Target: N-acetyltransferase from Candidatus Phosphoribacter hodrii

Target sequence: MTDVLVRPAIPSDALGIAAIYDAAVLHSVATFEDTPPGPERWLDKLAHSGMGDHVVVAVDPSAPDGDGDVEHVVGFAYSSAFRPRAAYRFTREWSVYVTEGARGRGVGGSLYAAVEALCRADGIRVIIGVVAQPNPASNALHERLGFRAAGELDGVGFKFDRWLGIRFYQRDLA

Starting binder: DKKLEYWLEPVDIVEASVDKAMKRGASEEKILKFIKRFMKFVKAAGADSDEVIKKIEKVEKKVKEYYKKKQ

Structure prediction before any mutation:
């Protein structure tokens, strides 16, 4: 039974978030970023978030705290601009990352629910997921959350000496 | 005005997560510790209006009542 607890991220979470994200950068296609940005990326995002931009964490209250009573992050999610031009401002892209040991316990869905609720409060109308392919786990998650497949682009990313496609998923909040 | 509503929504996120954890049998002690840490963050961020504080305290009260019934 998973008893993770979800809350908005705070600055002390930046190291735990970075550990998860940077592993995904180095070892997966879940992000097309190829150089780990480290914790400064997440400190900067927290300091400069606007309306519709949220970072949430799932913490495991059963795990030992880190230095300074820092809670143990087992997953995180965030929303960000879908595209830079102003007409897109009511659409957000979201992403989620869950550690291997916490997968299969509904953590991704709990993180999404938090992102969605915060986005609704900001007046966001559409959430987009962009999923590198293949990724059966992320595809299944988006389907369970009520996203619809909204298109594919083939060969638009290059990582690990492979050409990679993406699938768009769309969820309308209005 | 939207900033006031924004500070209330983070408490709603926490409450929803706490409700789910209680129904799944999570430890009262660990849930209360999580809520107390969230309260500390809210105060440190300067987001501790009377309304936000009372809302967090209501979540704490709900947790204590839930586990009191399970004695």

All structures and outcomes here are computed predictions, untested by experiment.

## Round 1: Positions 17 and 31

Binder Ser17, in helix 1, touches target Val6 and hydrogen-bonds to its backbone; binder Ile31, in helix 2, makes no lasting target contact. What happens to binding on mutating serine 17 to threonine and isoleucine 31 to valine?

Result: It likely drops sharply. The variant cannot be placed reliably on the target, so no contacts explain the loss. The starting binder remains the reference, the design to beat.

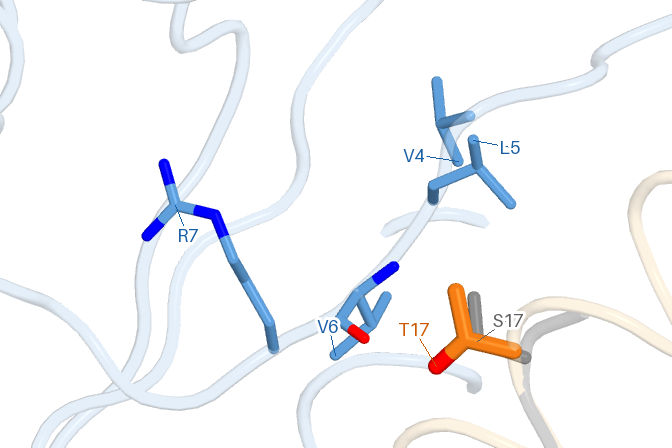
Serine 17 to threonine, overlaid on the reference pose near target Leu5 and Val6 (old side chain gray, new orange, target blue). Only one of the repeated predictions is pictured each time, with dashes for its possible hydrogen bonds; the description keeps to bonds found in a majority of the models.

## Round 2: Positions 18 and 41

Binder Val18 grazes target Leu5, and binder Phe41, in helix 2, rests on target Ile10. Does mutating valine 18 to leucine and phenylalanine 41 to tyrosine weaken or strengthen binding?

Result: It greatly weakens predicted binding. Leu18 meets target Leu5 and Tyr41 adds target Pro11, while binder Lys30 loses its hydrogen bond to target Ser62. These modest changes leave so large a drop unexplained.

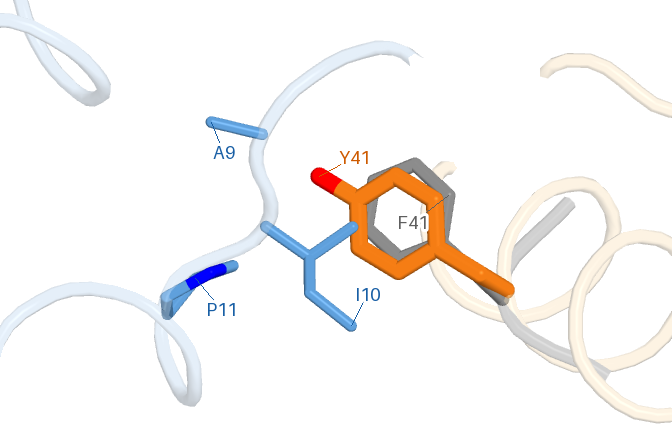
Phenylalanine 41 to tyrosine beside target Ile10 and Pro11.

## Round 3: Positions 2, 20 and 30

Binder Lys2 has no stable partner, Lys20 hydrogen-bonds to target Ser110, and Lys30 contacts target Pro61 and Ser62. True or false: mutating lysine 2 to arginine, lysine 20 to valine and lysine 30 to tyrosine costs binding.

Result: True, the predicted loss is large. Tyr30 reaches target Thr2, Asp3 and Leu5, but neither Arg2 nor Val20 engages the target, and binder Lys33 loses its salt bridge to target Asp65. The lost polar contacts may together outweigh the gains.

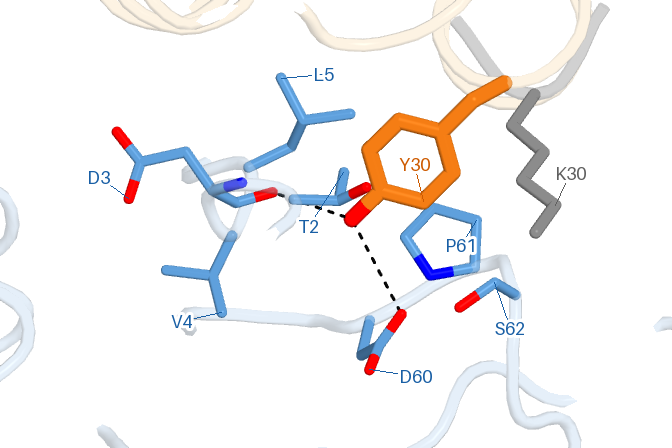
Lysine 30 to tyrosine among target Asp3, Leu5 and Pro61.

## Round 4: Positions 6, 26 and 30

Binder Tyr6 lies against target His54, loop residue Ala26 has no regular partner, and Lys30 contacts target Pro61 and Ser62. Relative to the reference, is binding tighter or looser with tyrosine 6 to phenylalanine, alanine 26 to valine and lysine 30 to glutamate?

Result: Neither; predicted affinity roughly matches the reference, which stays. Phe6 only brushes target His54, Val26 gains target Asp3, and Glu30 keeps just target Pro61. Gains and losses may cancel.

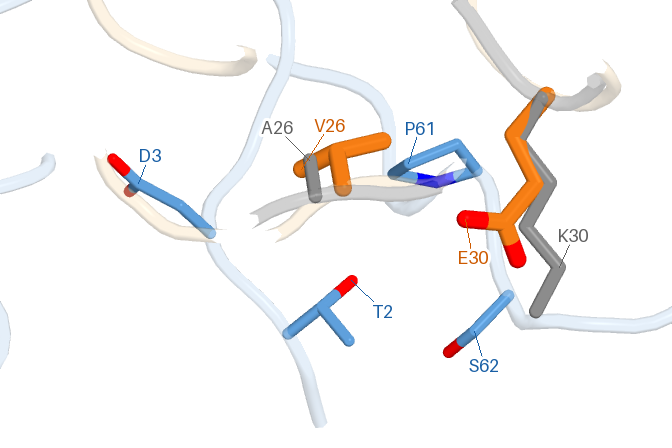
Lysine 30 to glutamate and alanine 26 to valine near target Asp3 and Pro61.

## Round 5: Positions 9 and 37

Binder Glu9 touches target Ala121, while Arg37, in helix 2, forms salt bridges with target Asp65 and Glu71. Does mutating glutamate 9 to tyrosine and arginine 37 to lysine improve binding?

Result: No, predicted binding worsens. Tyr9 keeps the same partner. Lys37 still touches target Glu71 but trades the salt bridges for a hydrogen bond to the target's Asp69 backbone. That may be a poor exchange, though neither mutation is isolated.

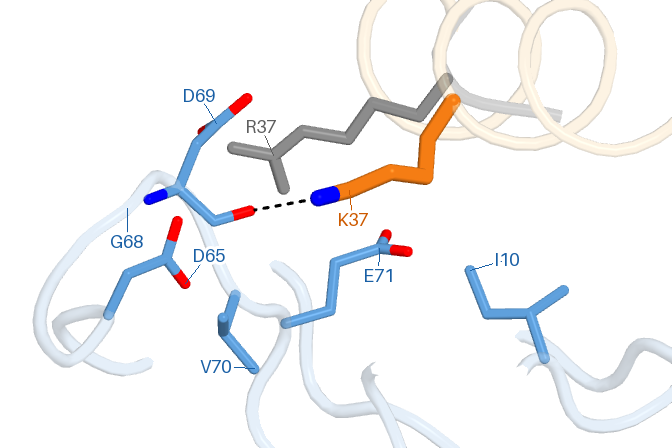
Arginine 37 to lysine near target Asp65, Asp69 and Glu71.

## Round 6: Positions 9, 14 and 20

Along binder helix 1, Glu9, Val14 and Lys20 meet target Ala121, Arg7 and Ser110, respectively. What happens to binding with glutamate 9 to methionine, valine 14 to glutamine and lysine 20 to threonine?

Result: It likely falls steeply, and no dependable pose emerges. Altering the helix's contact face in several places may spoil its fit, but the responsible mutation is unknown.

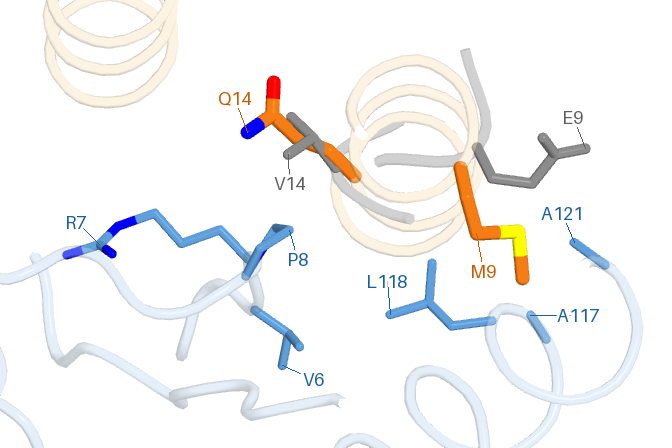
Valine 14 to glutamine and glutamate 9 to methionine, overlaid on the reference pose near target Arg7 and Ala121.

## Round 7: Position 65

Binder Glu65, in helix 3, lies away from the target. Does glutamate 65 to aspartate weaken or strengthen binding?

Result: Neither; modelled binding is steady, and the reference stays. The shorter side chain keeps its charge and also has no target partner, which probably explains the tie.

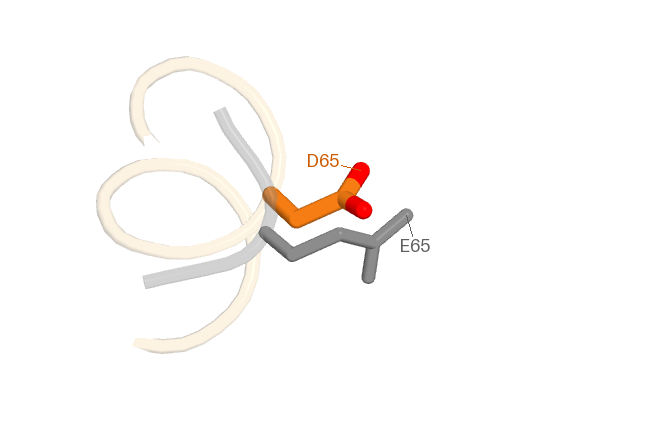
Glutamate 65 to aspartate, with no target residue close enough to draw.

## Round 8: Positions 2, 13 and 33

Binder Lys2 has no stable partner, Ile13 nestles against target Ala114 and Leu118, and Lys33 pairs with target Asp65. True or false: mutating lysine 2 to valine, isoleucine 13 to alanine and lysine 33 to glutamate costs binding.

Result: True, predicted binding suffers badly, and the pose is uncertain. Alanine offers less hydrophobic surface, and glutamate could repel the target's acidic loop; either might contribute.

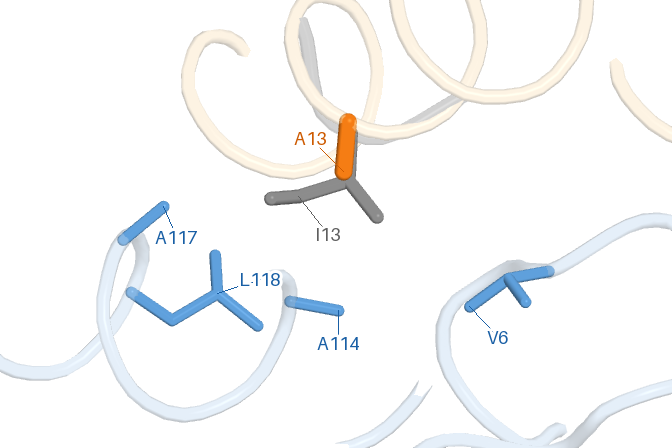
Isoleucine 13 to alanine, overlaid on the reference pose near target Ala114 and Leu118.

## Round 9: Positions 2, 6 and 37

Binder Lys2 is unengaged, Tyr6 touches target His54, and Arg37 pairs with target Asp65 and Glu71. Relative to the reference, is binding tighter or looser with lysine 2 to proline, tyrosine 6 to glycine and arginine 37 to histidine?

Result: Tighter, by prediction; this becomes the reference. Pro2 stays unengaged and Gly6 skims target Ala121. His37 fits against target Arg7 and Ile10 and hydrogen-bonds to target Glu71. The pose shifts, with binder Trp7 replacing binder Ile13 on target Leu118. The new seating may explain the gain, but no single mutation can be credited.

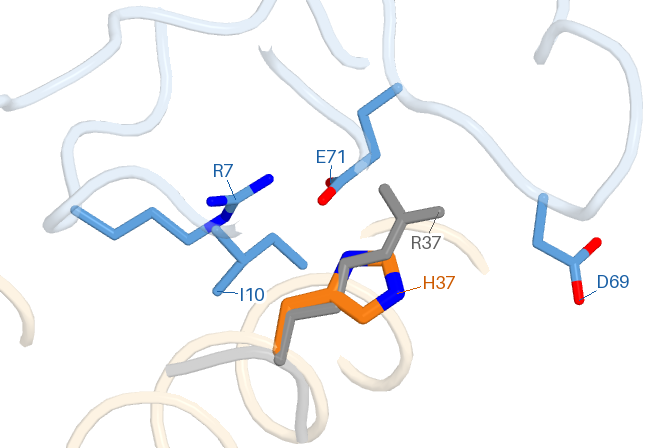
Arginine 37 to histidine near target Arg7, Ile10 and Glu71, with the old binder overlaid on the new pose.

## Round 10: Position 24

Binder Arg24, late in helix 1, makes only glancing contact with target Thr2 and Asp3. Does arginine 24 to serine improve binding?

Result: Yes, predicted binding improves, and Ser24 joins the reference. It settles against both residues and hydrogen-bonds to the target's Asp3 backbone. A short polar side chain seems to suit this close approach better than long, flexible arginine.

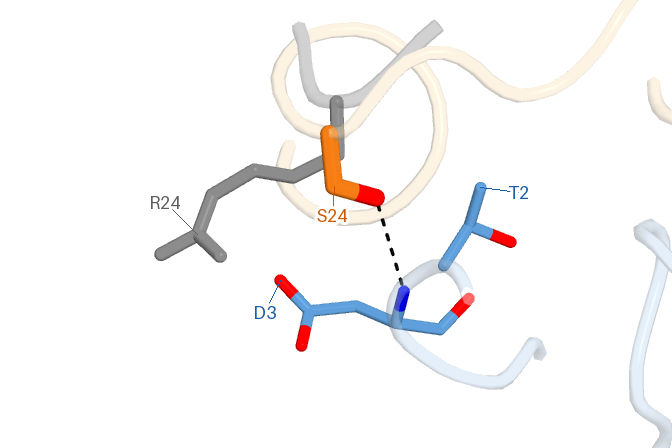
Arginine 24 to serine beside target Thr2 and Asp3.

## Round 11: Positions 33 and 38

Binder Lys33 forms salt bridges with target Asp65 and Asp69; Phe38, also in helix 2, covers target Arg7 and Pro8. What happens to binding with lysine 33 to arginine and phenylalanine 38 to tyrosine?

Result: It likely stays put, and the reference is unchanged. Both replacements keep their partners, though binder Phe41 leaves target Ile10. Preserving the positive charge and aromatic ring appears sufficient.

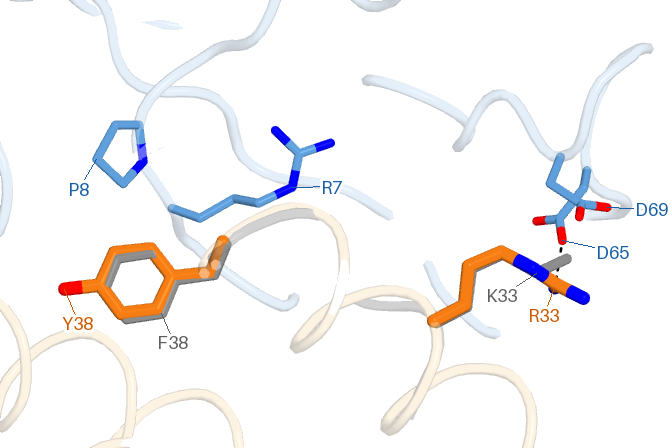
Lysine 33 to arginine and phenylalanine 38 to tyrosine with target Arg7, Pro8, Asp65 and Asp69.

## Round 12: Positions 10 and 17

Binder Pro10 touches target Ala117 and Leu118; Ser17 lies along target Leu5 and Val6, hydrogen-bonding to the latter's backbone. Does mutating proline 10 to leucine and serine 17 to threonine weaken or strengthen binding?

Result: It strengthens predicted binding, and both mutations enter the reference. Leu10 spans target Pro8, Ala114 and Leu118, while Thr17 preserves serine's contacts. Leucine may fill this hydrophobic patch better and generally suits helices, though its effect is not isolated. Thr17 also appears in the unfavorable round 1 variant, so context seems to matter.

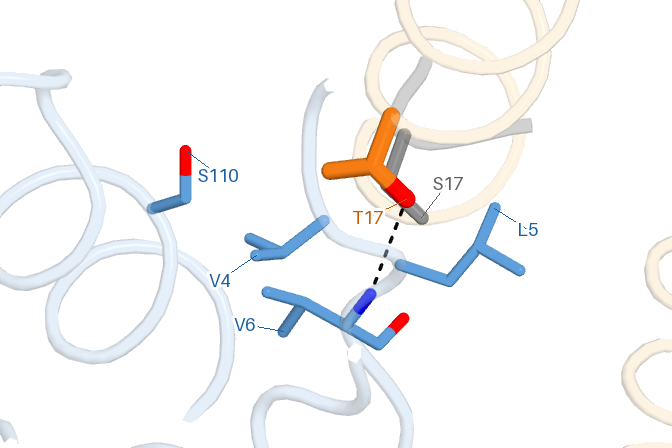
Serine 17 to threonine beside target Leu5 and Val6.

## Round 13: Positions 13, 30 and 37

Binder Ile13 touches target Ala113 and Ala114; Lys30 engages target Pro61, Ala63 and Asp65; His37 meets target Arg7, Ile10 and Glu71. True or false: mutating isoleucine 13 to valine, lysine 30 to tryptophan and histidine 37 to lysine costs binding.

Result: False; predicted binding is retained, and the reference stands. Val13 keeps its partners. Trp30 exchanges polar bonds for packing against target Leu5, Val59, Pro61 and Glu71. Lys37 pairs with target Glu71 but approaches the target's positive Arg7. These effects may offset one another.

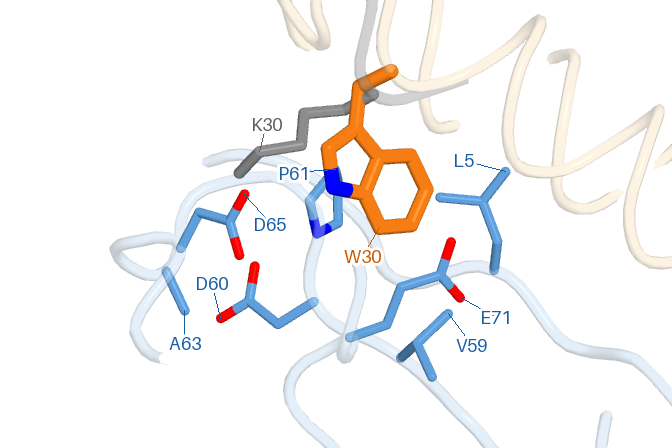
Lysine 30 to tryptophan among target Leu5, Val59, Pro61 and Glu71.

## Round 14: Position 21

Binder Ala21, in helix 1, sits against target Leu5. Relative to the reference, is the alanine 21 to arginine variant a tighter or looser binder?

Result: Far looser, as modelled. Arg21 contacts target Asp3, Leu5 and Pro61 and takes over the hydrogen bond to the Asp3 backbone, while binder Ser24 loses its contacts. The bulky side chain probably disrupts a close fit.

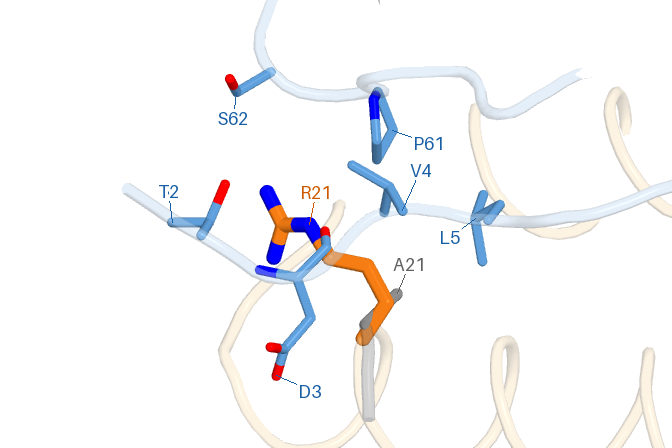
Alanine 21 to arginine near target Asp3, Leu5 and Pro61.

## Round 15: Positions 13 and 58

Binder Ile13 rests on target Ala113 and Ala114; Lys58, in binder helix 3, has no lasting target contact. Does mutating isoleucine 13 to valine and lysine 58 to arginine improve binding?

Result: No, the prediction is roughly neutral, so neither is kept. Val13 reaches the same alanines and Arg58 stays unengaged, suggesting a smaller branched side chain suffices at 13.

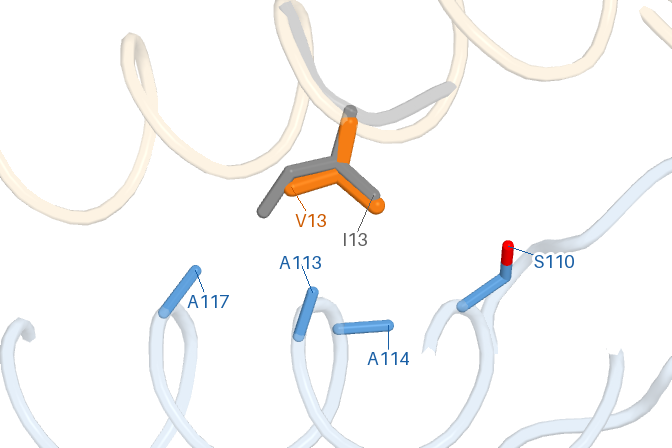
Isoleucine 13 to valine beside target Ala113 and Ala114.

## Round 16: Positions 13 and 21

Binder Ile13 contacts target Ala113 and Ala114, and binder Ala21 contacts target Leu5. What happens to binding with isoleucine 13 to valine and alanine 21 to aspartate?

Result: It likely plunges, with no trustworthy pose. Since Val13 is tolerated in rounds 13 and 15, Asp21 is the probable cause, perhaps by placing negative charge against the target's hydrophobic Leu5 and near its Asp3.

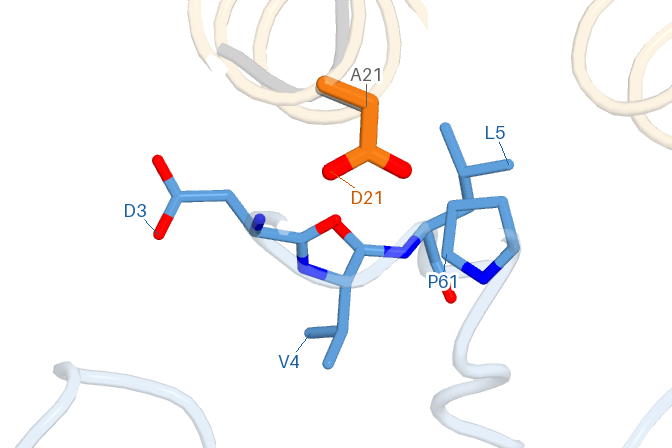
Alanine 21 to aspartate, overlaid on the reference pose near target Asp3 and Leu5.

## What the predictions favor

The best design comes from round 12 and is predicted to bind far better than the start. It carries Pro2, Gly6, Leu10, Thr17, Ser24 and His37.

Final binder: DPKLEGWLELVDIVEATVDKAMKSGASEEKILKFIKHFMKFVKAAGADSDEVIKKIEKVEKKVKEYYKKKQ

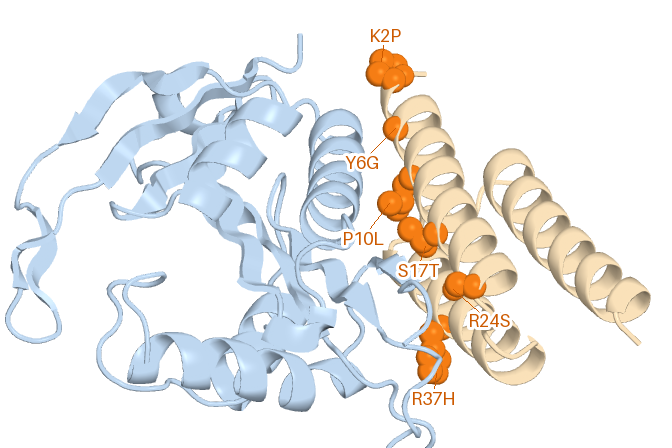
The final complex, with the target pale blue, the binder pale orange and mutated side chains as orange spheres.

On binder helix 1, the predictions favor hydrophobic side chains facing the target's Ala113 to Leu118 stretch: Trp7, Leu10, and isoleucine or valine at 13. Further along, they favor small residues, with hydroxyl-bearing Thr17 and Ser24 bonding to the target backbone at Val6 and Asp3, and Ala21 against target Leu5.

On binder helix 2, they favor lysine or arginine at 33 for target Asp65 and Asp69, and His37 beside target Glu71. The binder's aromatic Phe34, Phe38 and Phe41 cover the target strand from Leu5 to Pro8, although Phe34 is never varied. Binder position 30 appears more permissive.

The predictions argue against bulk or charge at binder position 21 and, less certainly, against combining alanine at 13 with an acid at 33. Conservative mutations in helix 3 bring no predicted gain.